Engineer: The site on N(4)-acetylcytidine amidohydrolase from Gallibacterium mixes aromatic rings with acids and glutamines. How can an antibody Fv cover the greasy parts while satisfying the polar groups beside them?

The target is: MKEITFYQCFRENILNGSKTITIRDDSEKDFKIGSIIDVFTFEQHQWFAKIKILAVTPIQFSQLTEMHAQQENMTLTELKQVIRQIYPNVEQLFVIHYQLVSTDGVNER

The starting binder is: VH: QVQLVQSGAEVKKPGSSVKVSCKASGYTFTKATISWVRQAPGQGLEWIGGINPRNDNTNYNAKFQGRVTITVDKSTTTAYMELSSLRSEDTAVYFCARGGPHRIHGPLYVWGQGTTVTVSS VL: DIQMTQSPSSLSASVGDRVTITCKASQSIDDNLAWYQQKPGKAPKFLIYAAFNKNSGVPDRFSGSGSGTDFTLTISSLQPEDFATYFCQQGYSSPATFGQGTKLEIK

Backbone model:
Amino acid sequence: MKEITFYQCFRENILNGSKTITIRDDSEKDFKIGSIIDVFTFEQHQWFAKIKILAVTPIQFSQLTEMHAQQENMTLTELKQVIRQIYPNVEQLFVIHYQLVSTDGVNER
Amino acid sequence: QVQLVQSGAEVKKPGSSVKVSCKASGYTFTKATISWVRQAPGQGLEWIGGINPRNDNTNYNAKFQGRVTITVDKSTTTAYMELSSLRSEDTAVYFCARGGPHRIHGPLYVWGQGTTVTVSS
Amino acid sequence: DIQMTQSPSSLSASVGDRVTITCKASQSIDDNLAWYQQKPGKAPKFLIYAAFNKNSGVPDRFSGSGSGTDFTLTISSLQPEDFATYFCQQGYSSPATFGQGTKLEIK
Repeated sequence: MKEITFYQCFRENILNGSKTITIRDDSEKDFKIGSIIDVFTFEQHQWFAKIKILAVTPIQFSQLTEMHAQQENMTLTELKQVIRQIYPNVEQLFVIHYQLVSTDGVNER
Repeated sequence: QVQLVQSGAEVKKPGSSVKVSCKASGYTFTKATISWVRQAPGQGLEWIGGINPRNDNTNYNAKFQGRVTITVDKSTTTAYMELSSLRSEDTAVYFCARGGPHRIHGPLYVWGQGTTVTVSS
Repeated sequence: DIQMTQSPSSLSASVGDRVTITCKASQSIDDNLAWYQQKPGKAPKFLIYAAFNKNSGVPDRFSGSGSGTDFTLTISSLQPEDFATYFCQQGYSSPATFGQGTKLEIK
């Protein structure tokens, strides 16, 4: 996989380092560890960063923890709500750990 | 940039069918749902239904069930909405819109320019 | 079906005014509410999802709030380009449903 999208509301937290994981379903599990991929907003498909994939780890929705929530920069209740808005009935998820590599500095303001 | 471009205006007789196209570009077509929404003259917005291009799952407003068919052609990244047994009250502007990655009835992030369908007796 | 009721149905205001548009759902929709702006002869424009998350390029004067059944769109200082019709939409359950719209007119 060569790209990933995030909702606009997560852009700032990705860029400032407070959001260091993303949680996806089976359709987005096949990122190569060590690859550098382009990051876009979901709504408008606007490029804003490159990230390096550090790990992809399976998890059940019921096994989400406060640590995952902290890495998502939200409460566990908020994390579970966001995931159910996106994936209403999915139990098998994947934690994608990433590192910010470069940004579109023009759009950070 | 995400763009949805719709086919041109249609004038139809009662009892006929119309098929409106919606060409999507600027994103991976299978990563977002497509919905159809209409607006009769001077009226609000009415959700007709939508489709997930990944698996062809459809969801229709029961008001239109049996008269509407929503399809996609992944090779041309084009969605279609066909409405049959047209009546004068089907006169409206028909919009396609790009939704979220899974939930078909969710928020609609990018809209096509609209297609006017006039049904005249 | 979940009914969405907007208030007011129309509103006259001046440039620089603060306006508030409300949207009420017939049952709880948690935060599954979107707001759209529509100008005459144009497609609706997506503004806000999940009650308060603004789309890219939406000016800071727009804000959304609420959860459950009662939601609010606020424009803190009206600009000439803000005169339009505003719609709310629930995305909680099928079918998606819209409020009847609020027409914001220049006084």

Analyst: Every structure and binding outcome discussed here is a computer prediction, with nothing measured. Numbering is sequential along each chain, not by an antibody scheme. Initially, heavy-chain A32, R98, P101 and Y109 surround target F42, while light-chain D31 hydrogen-bonds to target Q85. Each trial modifies the parent, the best design so far.

Engineer: Do heavy-chain R98->Y, R103->K, Y109->G and V110->M strengthen binding?

Analyst: No, predicted binding gets much weaker. In the parent, heavy-chain R98 hydrogen-bonds to the backbone of target F42 and E43, and heavy-chain Y109 lies against both. The variant cannot be placed reliably. Losing those contacts is a plausible cause, but no mutation is isolated.

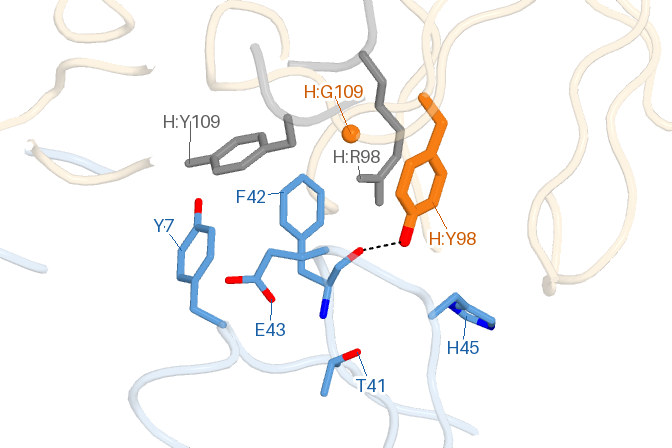
Heavy-chain R98->Y and Y109->G near target Y7, F42, E43 and H45, with old side chains gray, new ones orange and target residues blue. Only one of the repeated predictions is pictured each time, with dashes for its possible hydrogen bonds; only those that persist from model to model count as bonds in the text.

Engineer: Do heavy-chain T28->P, A32->E, G99->L and R103->Y make a better binder?

Analyst: No, a far worse one is predicted. Heavy-chain A32 and G99 are small neighbors of target F42, so added bulk or charge may fit poorly. With no dependable pose for the variant, that remains a guess.

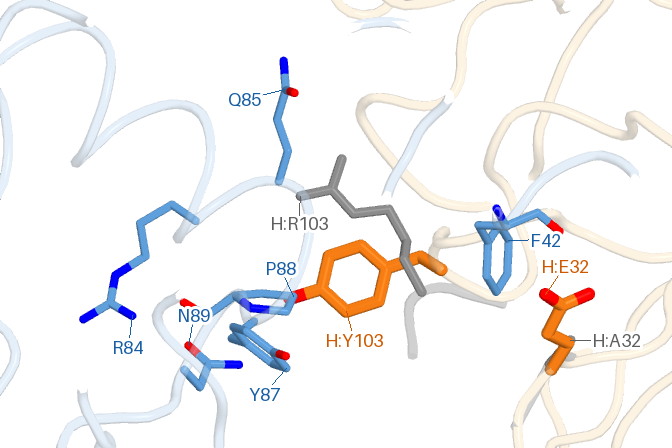
Heavy-chain R103->Y and A32->E, laid onto the parent's pose, near target F42, R84, Q85 and P88.

Engineer: How is binding affected by light-chain K54->D?

Analyst: Positively, in the prediction, so this becomes the parent. The CDR-L2 lysine only grazes target Q8, whereas aspartate sits against target C9 and hydrogen-bonds to its backbone, which may suit a short acceptor. Light-chain N32 and Y49 also gain hydrogen bonds to target Q85, although Y49 leaves target Y7.

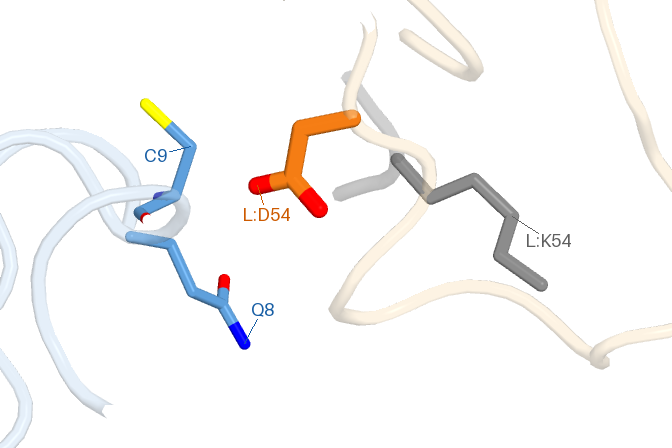
Light-chain K54->D beside target Q8 and C9.

Engineer: Which way does binding move with heavy-chain A32->S and Y109->F plus light-chain N32->S and A51->F?

Analyst: Upward: modelled binding improves, and all four carry forward. Light-chain F51 spreads across target Q81, V82 and Q85, where alanine reaches only Q85, and light-chain S32 keeps the hydrogen bond to that glutamine. Heavy-chain F109 adds target Y7, while heavy-chain S32 eases away from target F42. Broader aromatic packing may explain the gain, though the credit cannot be divided.

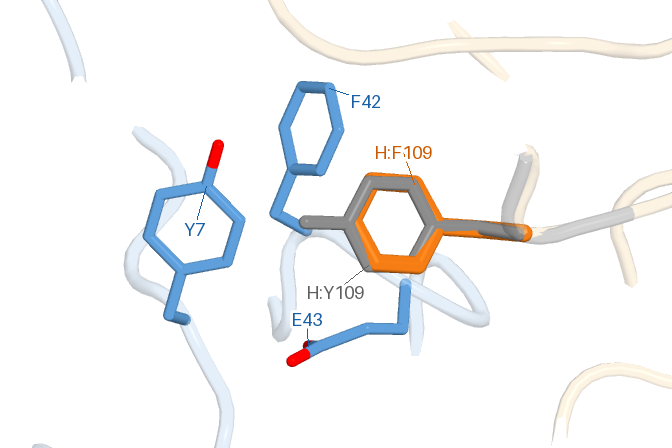
Heavy-chain Y109->F among target Y7, F42 and E43.

Engineer: Is the interaction likely to be reinforced by heavy-chain I104->P?

Analyst: No, it is predicted to be badly undermined. Neither residue holds a steady target contact, and neighboring positions even gain some, so the contacts don't explain it. Proline may distort CDR-H3 here.

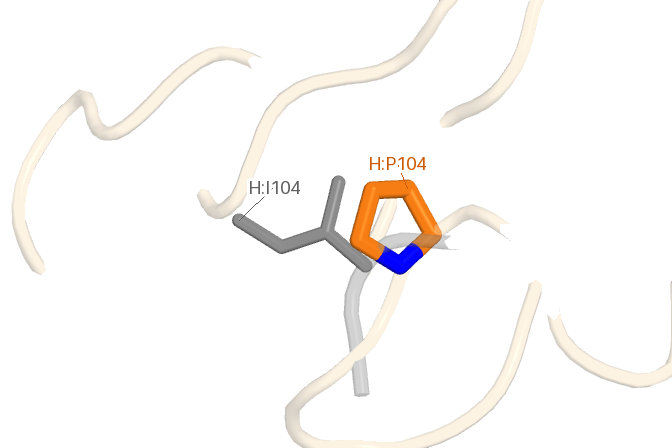
Heavy-chain I104->P, with no target residue close enough to draw.

Engineer: Does heavy-chain G99->L alone strengthen binding?

Analyst: No, computed binding gets much weaker. Both residues merely brush target F42, leaving the loss unexplained by contacts. CDR-H3 may need glycine's small size or backbone freedom at this position.

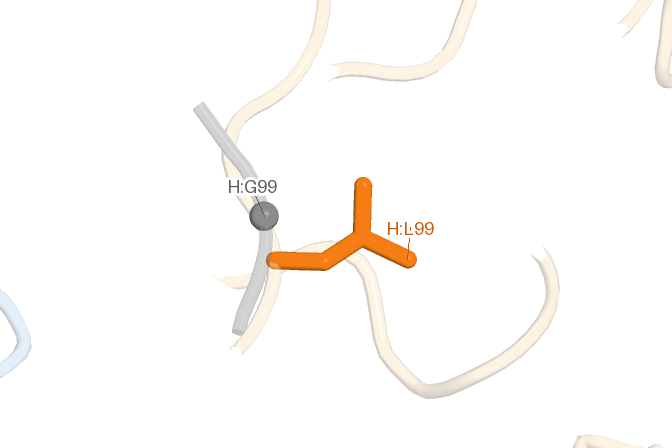
Heavy-chain G99->L, with no target residue within drawing range.

Engineer: Do heavy-chain K31->R, H102->F and R103->F with light-chain F51->Y make a better binder?

Analyst: No, a far worse one is expected. In the parent, heavy-chain H102 rests on target Y87, and light-chain F51 on the helix bearing target Q85. The variant has no trustworthy placement, so its contacts are unknown and no single mutation can be blamed.

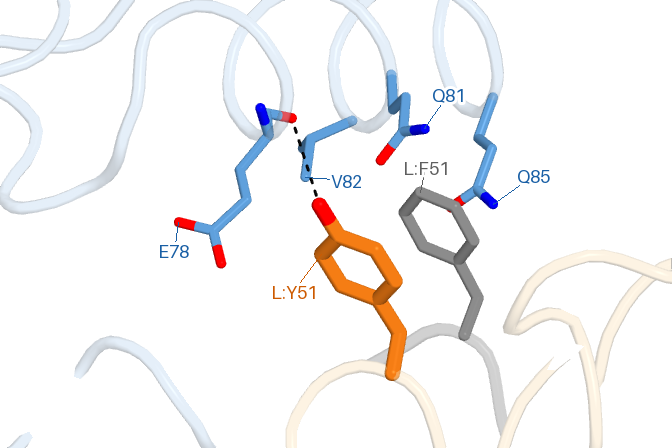
Light-chain F51->Y near target E78, Q81, V82 and Q85.

Engineer: How is binding affected by light-chain F51->S?

Analyst: Very negatively, by prediction. Serine loses the ring's contacts with target Q81, V82 and Q85, and neighboring light-chain F52 comes off target Y7 and F10. The phenylalanine seems both to cover the helix and to help seat CDR-L2.

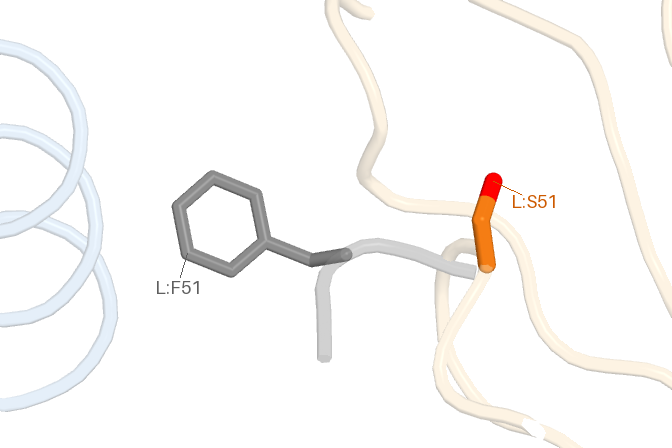
Light-chain F51->S, with the parent laid onto the new pose and no target residue close enough to draw.

Engineer: In which direction does light-chain D54->L shift binding?

Analyst: Downward: modelled binding deteriorates. Leucine removes a negative charge close to target E43 and lies against target Y7 and C9. Both changes look helpful, so the contacts don't account for the result. A short polar group may suit this spot better.

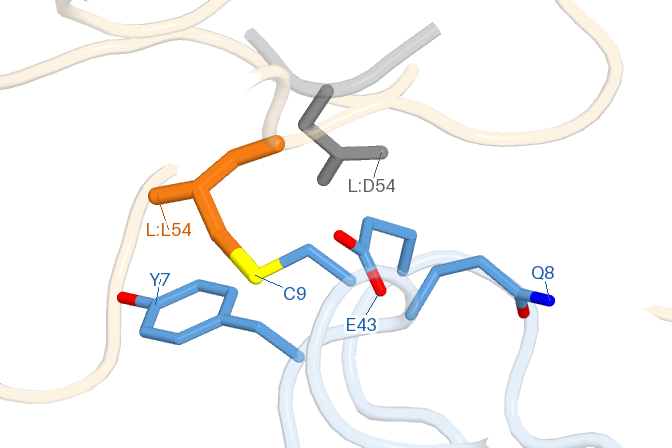
Light-chain D54->L near target Y7, Q8, C9 and E43.

Engineer: Is heavy-chain G100->P likely to reinforce the interaction?

Analyst: Yes, reinforcement is predicted, and the mutation joins the parent. Like glycine, proline only skims target Y7 and F42, but light-chain D54 no longer sits close to the like charge of target E43. Proline may hold CDR-H3 in a useful shape.

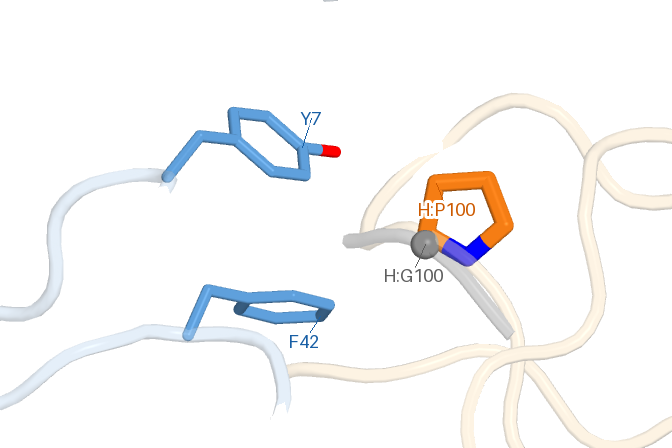
Heavy-chain G100->P beside target Y7 and F42.

Engineer: Does light-chain S32->F strengthen binding?

Analyst: No, predicted binding gets weaker. This CDR-L1 serine hydrogen-bonds to target Q85, whereas phenylalanine can only lean on it. Light-chain F52 also loses target F10. The glutamine's amide probably favors a polar partner here.

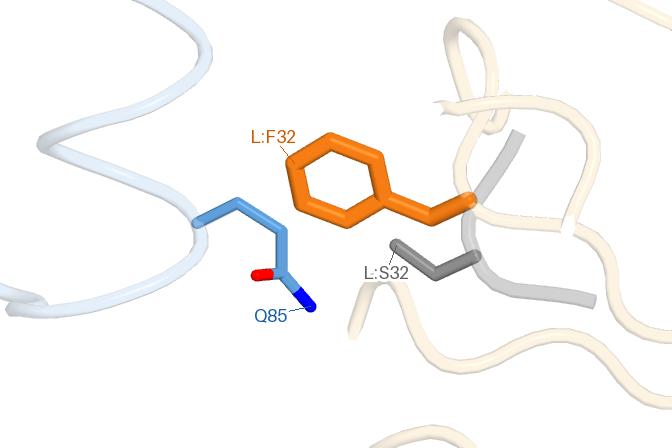
Light-chain S32->F beside target Q85.

Engineer: Do heavy-chain K31->R and S32->I with light-chain F52->H and D54->E make a better binder?

Analyst: No, the prediction is a far worse one. These mutations put at risk the salt bridge from heavy-chain K31 to target E28 and the packing of light-chain F52 against target Y7, C9 and F10. No reliable pose emerges to show what survives.

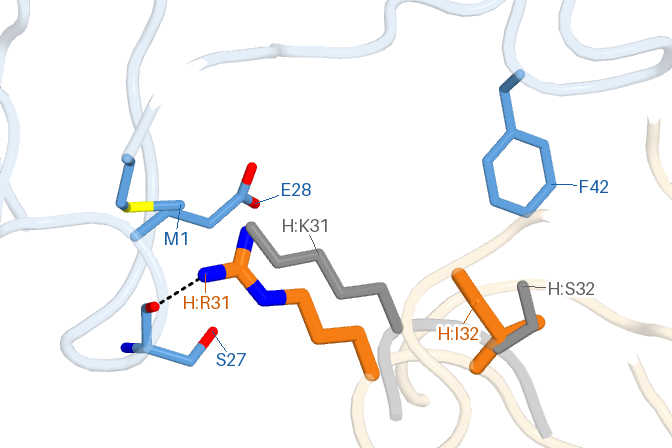
Heavy-chain K31->R and S32->I near target M1, S27, E28 and F42.

Engineer: How is binding affected by heavy-chain P100->I with light-chain F51->T, D54->W and S56->T?

Analyst: Very negatively, as modelled. Light-chain W54 reaches target Y7, V82 and I86, light-chain T56 meets target Q8, and heavy-chain I100 meets target Y7. However, light-chain T51 loses the helix, and light-chain S32 its hydrogen bond to target Q85. This echoes light-chain F51->S, though any of the four could contribute.

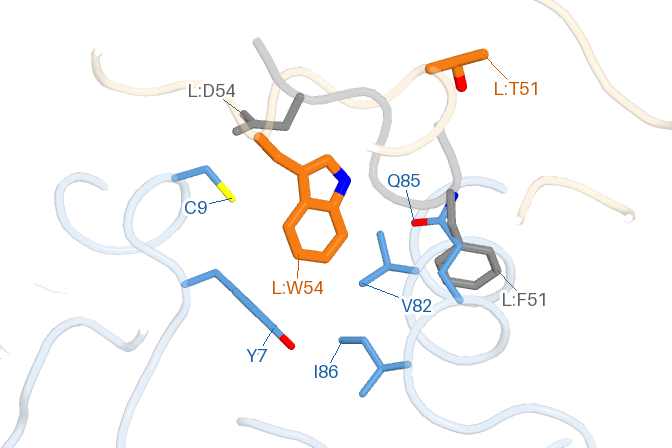
Light-chain D54->W and F51->T near target Y7, C9, V82, Q85 and I86, with the parent laid onto the new pose.

Engineer: Which way does binding go with heavy-chain Y27->L?

Analyst: Downward: computed binding deteriorates. The CDR-H1 tyrosine rests against target H45, which leucine hardly reaches. A flat ring probably matches the histidine better.

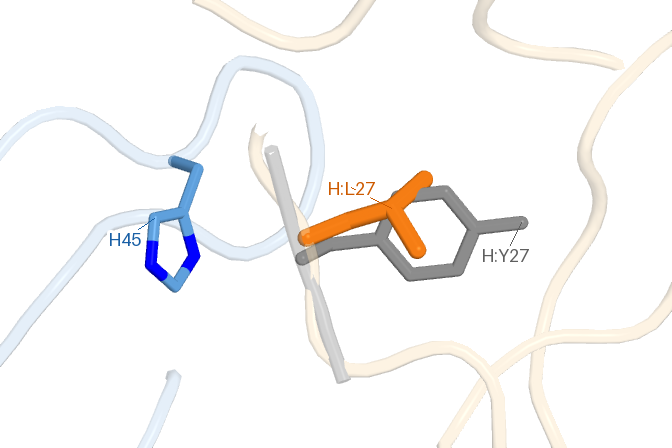
Heavy-chain Y27->L beside target H45.

Engineer: Is the interaction likely to be reinforced by light-chain D54->K?

Analyst: No, it is expected to be severely undermined. Restoring lysine trades packing against target C9 for a glancing touch on target Q8, and light-chain F51 loses target Q85. This trial supports the preference for aspartate in a second background.

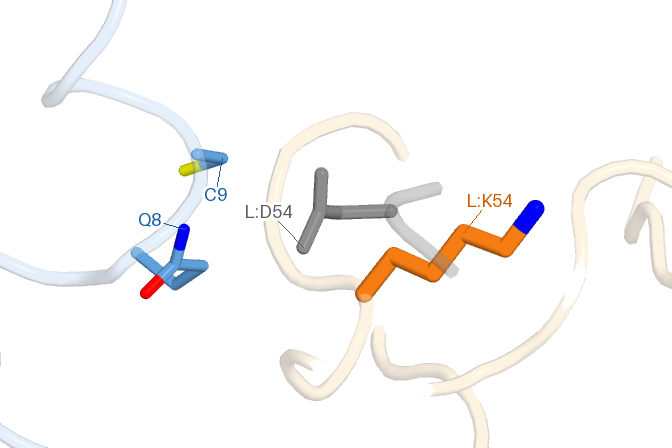
Light-chain D54->K beside target Q8 and C9.

Engineer: Which design is best overall?

Analyst: The one carrying heavy-chain A32->S, G100->P and Y109->F with light-chain N32->S, A51->F and K54->D. It is predicted to bind far better than the start, with a confidently modelled interface.

Its sequence is: VH: QVQLVQSGAEVKKPGSSVKVSCKASGYTFTKSTISWVRQAPGQGLEWIGGINPRNDNTNYNAKFQGRVTITVDKSTTTAYMELSSLRSEDTAVYFCARGPPHRIHGPLFVWGQGTTVTVSS VL: DIQMTQSPSSLSASVGDRVTITCKASQSIDDSLAWYQQKPGKAPKFLIYAFFNDNSGVPDRFSGSGSGTDFTLTISSLQPEDFATYFCQQGYSSPATFGQGTKLEIK

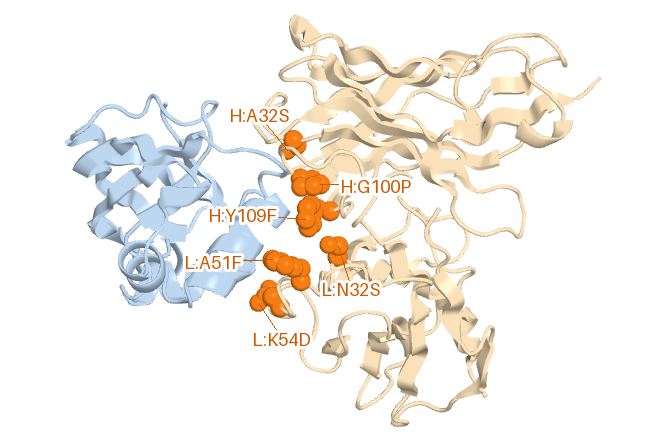
The whole final complex, with the target pale blue, the binder pale orange and side chains that differ from the start as orange spheres.

Engineer: So what does this target want from a binder?

Analyst: The predictions favor aromatic packing flanked by short polar residues. Single mutations support light-chain F51 on the helix around target V82, heavy-chain Y27 on target H45, light-chain S32 bonding to target Q85, and light-chain D54 beside target C9. In CDR-H3, they favor heavy-chain G99 followed by P100.

Other contacts appear in the model but are not tested singly. Heavy-chain R98 bonds to the backbone of target F42 and E43, heavy-chain K31 pairs with target E28, and heavy-chain F109 and light-chain F52 cover the rings around target Y7.

In the light chain, the predictions argue against shrinking position 51 to serine, putting phenylalanine at 32, or using lysine or leucine at 54. In the heavy chain, they argue against leucine at 27 or 99 and proline at 104. Added contacts alone do not ensure better predicted binding, and loop shape appears to matter too.